# A nanobody against the helical face of SpoT/RelA

## The surface and its chemistry

The target is (p)ppGpp synthetase I SpoT/RelA, from the enzyme family that controls the bacterial alarm signal (p)ppGpp; the chain shown may be only one domain of it. The site poses a mixed problem. Nonpolar side chains on its helices offer grease to bury, but a lysine, a histidine and several acidic residues surround them, so a binder must cover the first without leaving the others unanswered.

The binder is a nanobody, numbered sequentially along the chain shown. All structures here are computed models, and a computation, not an experiment, decides whether each change is said to strengthen, weaken or maintain binding.

Target sequence: MLISKAKQFAQHIHANQQDKAGQPYVNHLAFVAGLLANENDDVIATAWLHDSVEDTEVSLNDISELFGSVIADSVNAITKRQGESYQDYLLRVKSNEIARKVKIADLTHNMDLSRLAKVTEKDLVRQQKYQQAKLFLLT

Starting nanobody sequence: QVQLVETGGGLVQPGGSLRLSCTASGFTISDKIMTWYRQAPGKQRELVAVIWPEDDDTNYTDSVRGRFTISRDNTKNMVYLQMNSLKPEDTAVYYCNVLGRKSWGQGTQVTVSS

The two are predicted to dock like this:
């Protein structure tokens, strides 16, 4: 149904994508969706879809046609725009309850430095940025 | 070489029917999300129909729902679009693709005109 289609979609469009650790990117999406397993289906589906527009040629209109306006609006909210400050981005994410929940889970996974073979000073700085973003979204 | 070739377009009167075909080569469509898009002059390319690999479930844009039918034949590696009750606003170049793929074929022109 909705979740199985969102998972299928994400597996398809991210099939050749890897994360920073060299693992299949869909493992990140599965982890984020897993953190949200007790949420409603729109939240879980959005977790699978949240990087589809940012990372691929898929458009928001494609998401809307396939998954409806609630999910498309949530993906839109969580998709960072070119030239947008991180603060403005987080304000937009916080204003959409589904996007907020998904972004908190996304940040939780991205902050996990044990996923990296080698941790640099750049990684530590990014983790602090993500922790502050997560705290902001939790308030 | 990965190719998708669209055929079956043409000139048809309002209310008429056309069947578009899409021949895939260089890959197998059976596990792919296959799509039809269309692009009218001066407009953005828009999604028309989708067929899902797991159960052959389908999705359609509202303007074509009930008039168009997407289908696939995995043994022939082909996708089809049956277009019934055609309207002038259906005039466009129609493209077959794998969802998310960046490359597009030449498409096939459908013109609905009295």
């Amino acid at each position: 149904m909705l979740i199985s289609k969102a998972k299928q979609f994400a597996q398809h469009i991210h099939a050749n994508q890897q994360d920073k650790a060299g693992q299949p990117y869909v493992n990140h999406l599965a982890f984020v969706a897993g953190l949200l397993a007790n949420e409603n289906d729109d939240v879980i589906a959005t977790a699978w879809l949240h990087d589809s527009v940012e990372d691929t040629e898929v458009s928001l209109n494609d998401i809307s046609e396939l998954f409806g306006s609630v999910i498309a609006d949530s993906v839109n909210a969580i998709t960072k725009r070119q030239g947008e400050s991180y603060q403005d981005y987080l304000l937009r994410v916080k204003s959409n309850e589904i996007a907020r929940k998904v972004k908190i889970a996304d940040l939780t996974h991205n902050m996990d430095l044990s996923r990296l073979a080698k941790v640099t000073e750049k990684d530590l700085v990014r983790q602090q940025k993500y922790q502050q973003a997560k705290l902001f979204l939790l308030t | 070489q990965v190719q998708l070739v669209e055929t079956g377009g043409g000139l048809v009167q309002p209310g008429g029917s056309l069947r578009l075909s899409c021949t895939a080569s260089g890959f197998t469509i059976s596990d792919k999300i296959m799509t039809w898009y269309r692009q009218a002059p001066g407009k953005q390319r828009e999604l028309v129909a989708v067929i899902w690999p797991e159960d052959d479930d389908t999705n359609y844009t509202d303007s074509v729902r009930g008039r168009f039918t997407i289908s696939r034949d995995n043994t022939k590696n082909m996708v089809y679009l049956q277009m019934n009750s055609l309207k002038p606003e259906d005039t466009a170049v129609y493209y077959c693709n794998v969802l998310g793929r960046k490359s597009w074929g030449q498409g096939t022109q459908v013109t609905v005109s009295s």

In the starting model, binder CDR2 lies near target residues Lys5, Gln8, Phe9 and Leu66, while CDR3 reaches Phe9, His12 and the loop residue Glu57. Each design below alters the template, meaning the best design so far.

## CDR3 and CDR2 over the first helix

The first design carries Leu99Ala, in CDR3. Its predicted affinity rises, and it becomes the template. Leu99 packs against target Phe9 and makes a backbone hydrogen bond to His12. Ala99 keeps the Phe9 contact but not that bond. Binder Ile33 now makes a backbone hydrogen bond to His12 and touches Gln8 and Phe9, while Lys32 and Glu54 lose contacts. The smaller side chain may give Ile33 room to come closer.

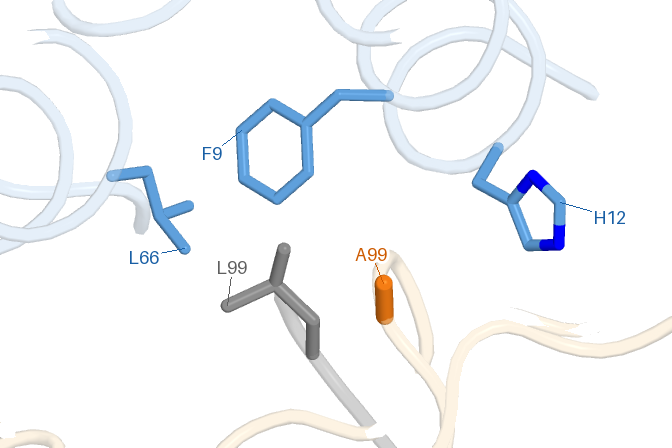
Leu99Ala, with the old side chain in gray, the new one in orange and target residues Phe9, His12 and Leu66 in blue. Here and below, any dashes link polar atoms that lie close in one sampled model; the discussion ignores those that don't recur across predictions.

Pro53Gln changes CDR2. Predicted affinity falls sharply, so the template stays as it was. Pro53 only grazes target Gln8, and with Gln53 the model finds no placement it can trust. So slight a contact does not explain so large a loss.

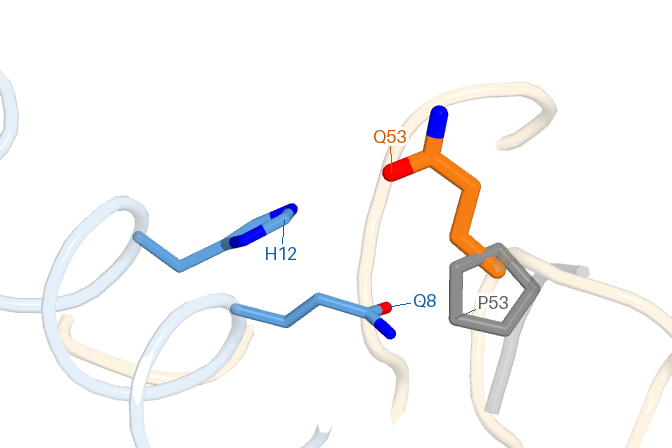
Pro53Gln beside target residues Gln8 and His12.

Lys32Leu/Trp52Tyr/Glu54Gly alters CDR1 once and CDR2 twice. Again predicted affinity falls far, and the template is kept. Trp52 lies across target Lys5, Gln8, Phe9 and Phe67, whereas Lys32 and Glu54 make only marginal contacts, with His12 and Gln8. The complex has no reliable modelled arrangement after the changes. Losing the large Trp52 ring may matter most, but this combination cannot show it.

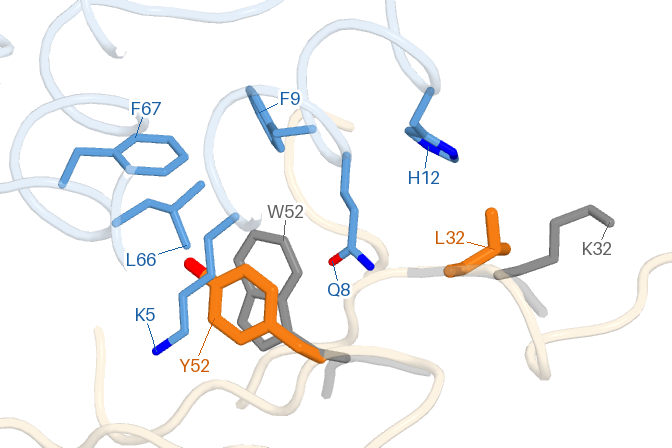
Trp52Tyr and Lys32Leu, with target residues including Lys5, Gln8, Phe9 and His12.

## Position 59 and the tip of CDR3

Asn59Tyr/Val98Asn/Ala99Met joins one CDR2 change to two in CDR3. Predicted affinity rises, and this design becomes the template. Asn59 packs only on target Leu66; Tyr59 packs on Glu65 and Leu66 and hydrogen-bonds to Glu65, including its backbone. Met99 extends the Phe9 contact to Val58, whereas Asn98 gives up a faint touch on His12 for no steady contact. Elsewhere, the backbone of binder Gly100 pairs with that of target Glu57, and the Arg101 side chain bonds to the backbone of Ile13. Ile33 loses its backbone bond to His12. Tyr59 and Met99 both offer more surface and may both help, but their shares cannot be separated.

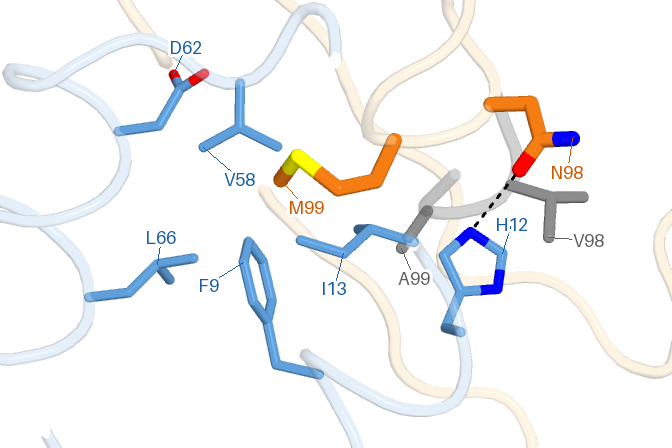
Ala99Met and Val98Asn, with target residues including Phe9, His12, Val58 and Leu66.

Gly100Phe places an aromatic ring at the CDR3 tip. Predicted affinity falls steeply, and the template stands. Gly100 meets target Glu57 through a backbone-to-backbone hydrogen bond; Phe100 leaves the model without a dependable pose. A likely reason is size, since glycine has no side chain to fit between the two backbones.

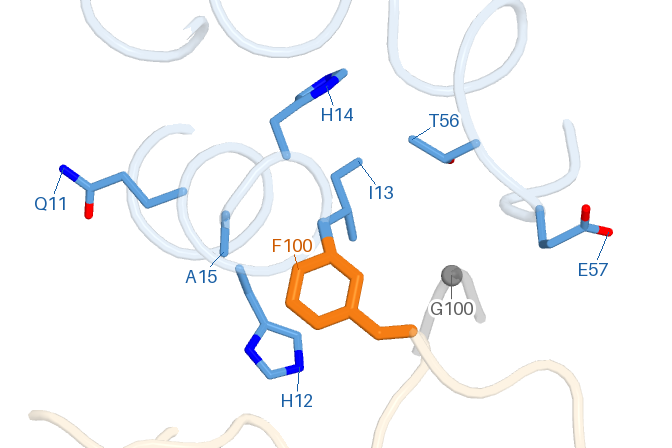
Gly100Phe near target residues including His12, Ile13, Thr56 and Glu57.

Tyr59Trp/Asn98Leu/Gly100Leu changes CDR2 and CDR3 together. The result is a large drop in predicted affinity, and the template does not move. Before the changes, Tyr59 bonds to and packs on target Glu65, Gly100 pairs with Glu57, and Asn98 has no steady partner. No trustworthy pose remains to show what replaces them. Bulk at position 100 could be enough to cause this, though the other two changes may contribute.

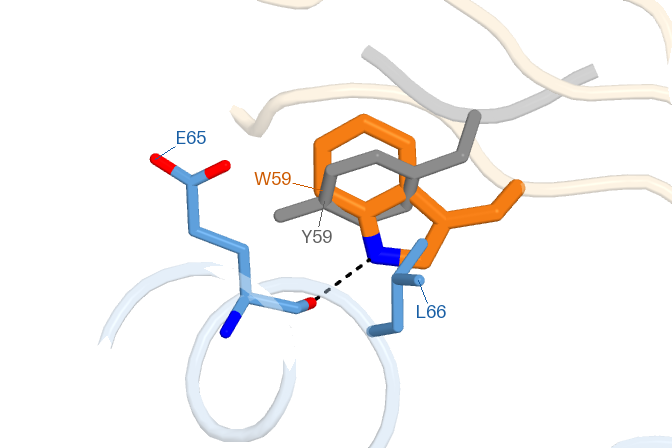
Tyr59Trp against target residues Glu65 and Leu66.

Asn98Asp/Arg101Ala/Lys102Tyr rewrites much of CDR3. Predicted affinity falls far, leaving the template in place. Arg101 bonds through its side chain to the backbone of target His12 and Ile13, and Lys102 forms a salt bridge with Glu57. Ala101 merely brushes Glu57. Tyr102 packs on Thr56 and Glu57 and bonds to the backbone of target Asp55, while Asp98 gains a hydrogen bond to His12. The Gly100 pairing and the Met99 contact with Val58 disappear. The new contacts seem not to repay the loss of two positive charges beside an acidic loop, although the three changes cannot be told apart.

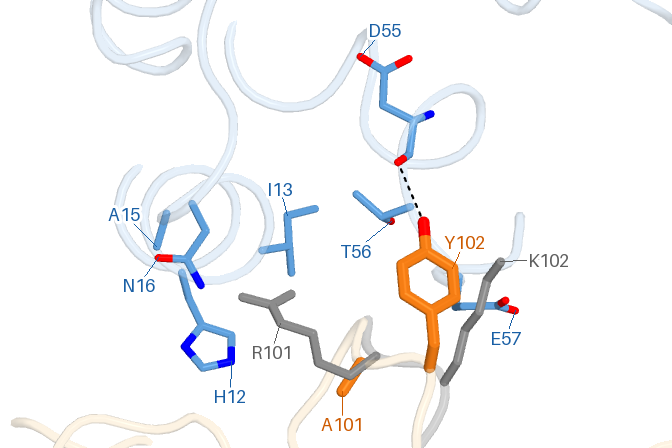
Arg101Ala and Lys102Tyr around target residues including His12, Ile13, Thr56 and Glu57.

Gly100Lys brings a positive charge to the tip, close to target Glu57. Predicted affinity drops sharply, and the template is retained. The backbone pairing of Gly100 with Glu57 is again the contact at stake, and the model offers no firm pose for Lys100. Opposite charge apparently does not make up for the added size.

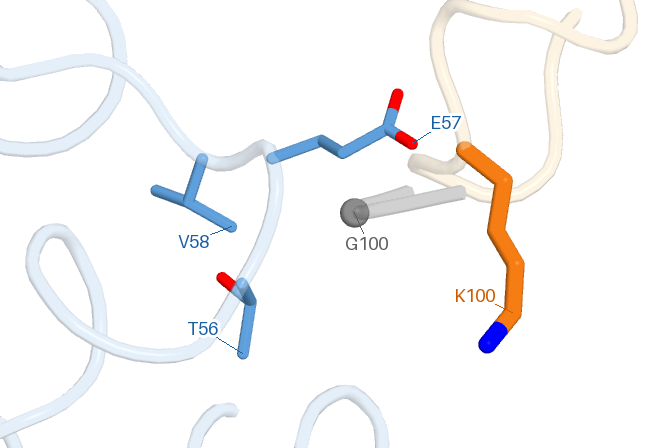
Gly100Lys beside target residues Thr56, Glu57 and Val58.

## The aromatic contact and its neighbors

Trp52Tyr now stands alone in CDR2. Predicted affinity falls by a wide margin, and the template holds. Trp52 packs firmly on target Lys5, Gln8 and Phe9; Tyr52 makes only faint contacts with Lys5, Gln8 and Leu66. The smaller ring probably covers too little of this patch.

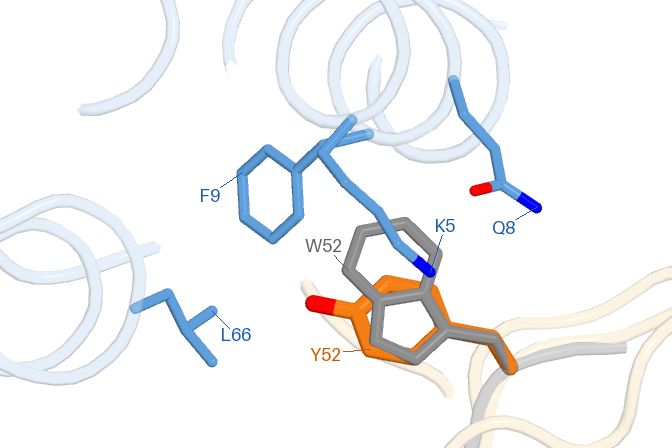
Trp52Tyr over target residues Lys5, Gln8, Phe9 and Leu66.

Gly100Arg returns to the CDR3 tip. Its predicted affinity is far lower, so the template is unchanged. Arg100 loses the backbone bond to target Glu57 and only skims Asn16. Trp52 gives up Phe9, Met99 gives up Val58, and Arg101 loses its bond to the Ile13 backbone. Small gains appear elsewhere, including a backbone bond from Asn98 to His12. A long side chain in glycine's place may push the loop away from its better contacts.

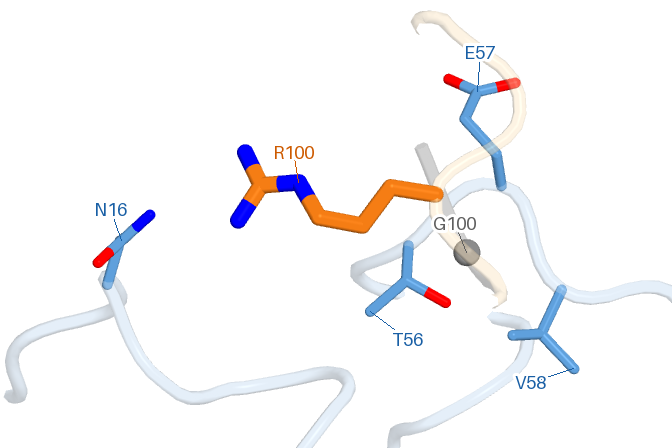
Gly100Arg near target residues Asn16, Thr56, Glu57 and Val58.

Trp52Thr/Glu54Gln/Met99Phe combines two CDR2 changes with one in CDR3. Predicted affinity falls greatly, and the template remains. Thr52 still touches target Gln8 and Phe9 but not Lys5, and position 54 has no steady contact before or after. Phe99 spreads over Phe9, His12, Ile13, Val58, Asp62 and Leu66, and adds a backbone bond to His12. Meanwhile binder Asp57 loses its salt bridge with Lys5, and Gly100 its bond to Glu57. The small Thr52 may be a poor substitute for tryptophan, but the separate effect of Phe99 stays unknown.

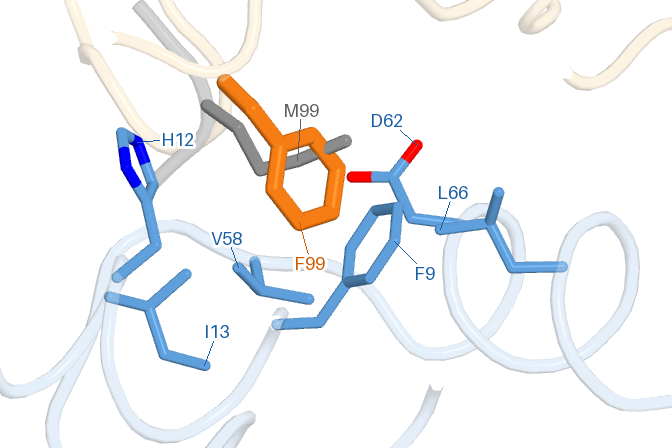
Met99Phe among target residues including Phe9, His12, Val58 and Leu66.

Tyr59Phe removes a single hydroxyl group from CDR2. Predicted affinity falls sharply, and the template stays. Tyr59 both packs on target Glu65 and Leu66 and hydrogen-bonds to Glu65; with Phe59 the model reaches no secure pose. Because the ring is kept, the loss probably reflects the missing polar group.

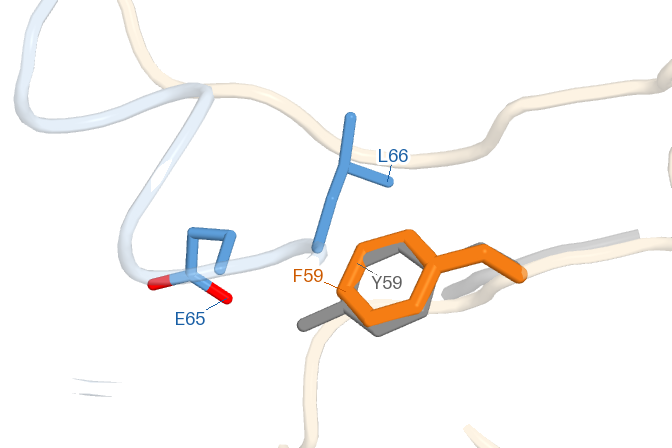
Tyr59Phe facing target residues Glu65 and Leu66.

## The acidic side of CDR2

Asp55Leu swaps an acid for a nonpolar side chain. Predicted affinity rises, and this design becomes the template. Neither Asp55 nor Leu55 has a steady contact with the target, so the position does not explain the gain directly. Neighboring Glu54, however, now packs on target Gln8 and His12 and hydrogen-bonds to His12. Removing a nearby negative charge may help Glu54 settle, though this is tentative.

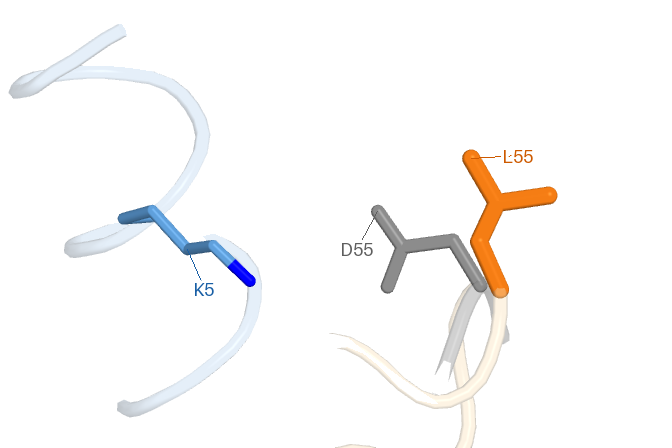
Asp55Leu, shown with target residue Lys5.

Asp57Thr takes away another CDR2 acid. Predicted affinity falls, though less severely than in the sharpest losses, and the template is kept. Asp57 packs on target Lys5 and forms a salt bridge with it, while Thr57 has no steady contact. Arg101 also loses its packing on Ile13 and its bond to the His12 backbone. An uncharged side chain cannot answer the lysine's charge, which is the likely cost.

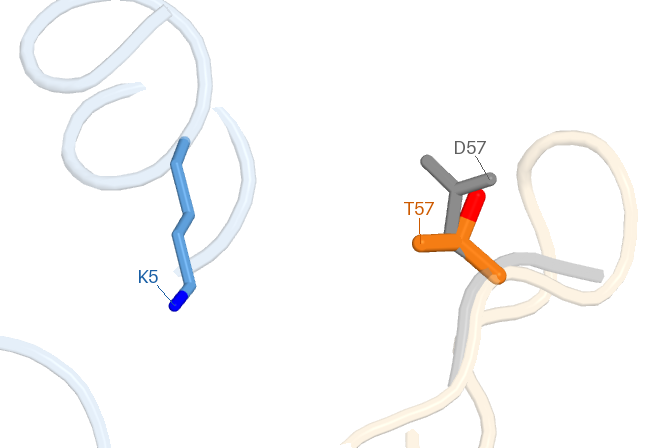
Asp57Thr beside target residue Lys5.

Pro53Asn/Tyr59Leu/Gly100Lys touches CDR2 twice and CDR3 once. Predicted affinity falls far, and the template carries on. In that template Pro53 packs on target His12, Tyr59 bonds to Glu65, and Gly100 pairs with Glu57. The altered complex has no believable pose. Lys100 is costly by itself, and Leu59 lacks the tyrosine hydroxyl, but the blame cannot be divided.

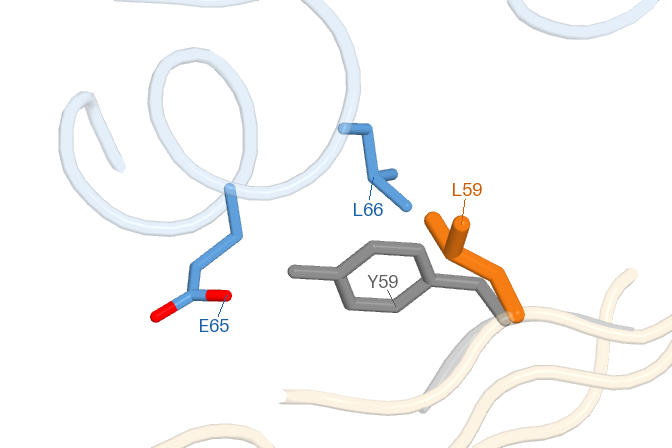
Tyr59Leu near target residues Glu65 and Leu66, with the variant laid onto the earlier design's pose.

## CDR1 against the helix

Ile33Arg puts a positive charge into CDR1. Predicted affinity falls sharply, and the template is not replaced. Ile33 packs on target Phe9 and His12, and Arg33 yields no dependable pose. A long, charged side chain probably suits this largely nonpolar contact poorly.

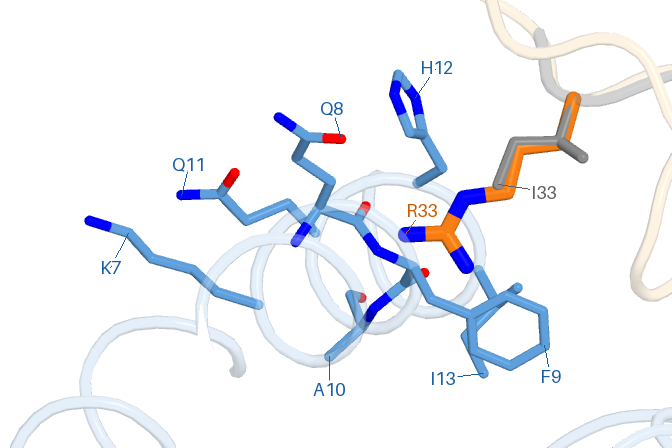
Ile33Arg near target residues including Phe9, His12 and Ile13, with the variant laid onto the earlier design's pose.

## The resulting complex

The best design is the one completed by Asp55Leu. Relative to the starting nanobody it carries Asp55Leu/Asn59Tyr/Val98Asn/Leu99Met, and its predicted affinity is far higher.

Best design sequence: QVQLVETGGGLVQPGGSLRLSCTASGFTISDKIMTWYRQAPGKQRELVAVIWPELDDTYYTDSVRGRFTISRDNTKNMVYLQMNSLKPEDTAVYYCNNMGRKSWGQGTQVTVSS

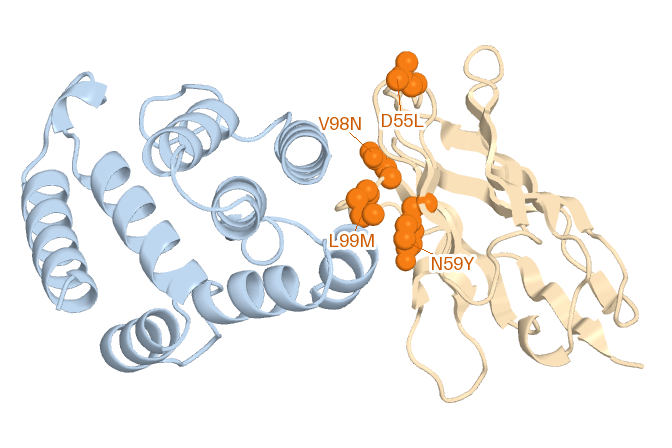
The whole final complex, with the target in pale blue, the binder in pale orange and the side chains that differ from the start as orange spheres.

## What this target wants from a binder

The predictions favor a nonpolar center with matched charges around it. Binder position 52 wants tryptophan over target Lys5 and Phe9: tyrosine alone is much worse, and threonine fares badly in company. Position 33 favors a nonpolar side chain against Phe9 and His12, not arginine. Position 59 favors tyrosine, whose hydroxyl appears important beside Glu65 and Leu66.

At position 99, alanine improves on leucine, and methionine belongs to a better combination; phenylalanine appears only in a poor one, so its own effect is open. Position 100 should stay glycine: phenylalanine, lysine and arginine each fail in the predictions, consistent with little room beside Glu57.

Charge matters at the edges. An acid at position 57 suits target Lys5, and the basic pair Arg101 and Lys102 is worth keeping near His12, Ile13 and Glu57, though those two were changed only together. Proline is the safer choice at 53, for reasons the contacts leave unclear. Leucine is favored over aspartate at 55, perhaps through Glu54. Position 98 was never changed alone, so it supports no firm rule. What to avoid, above all, is bulk at the CDR3 tip, a smaller side chain in place of Trp52, and the loss of the polar group at Tyr59.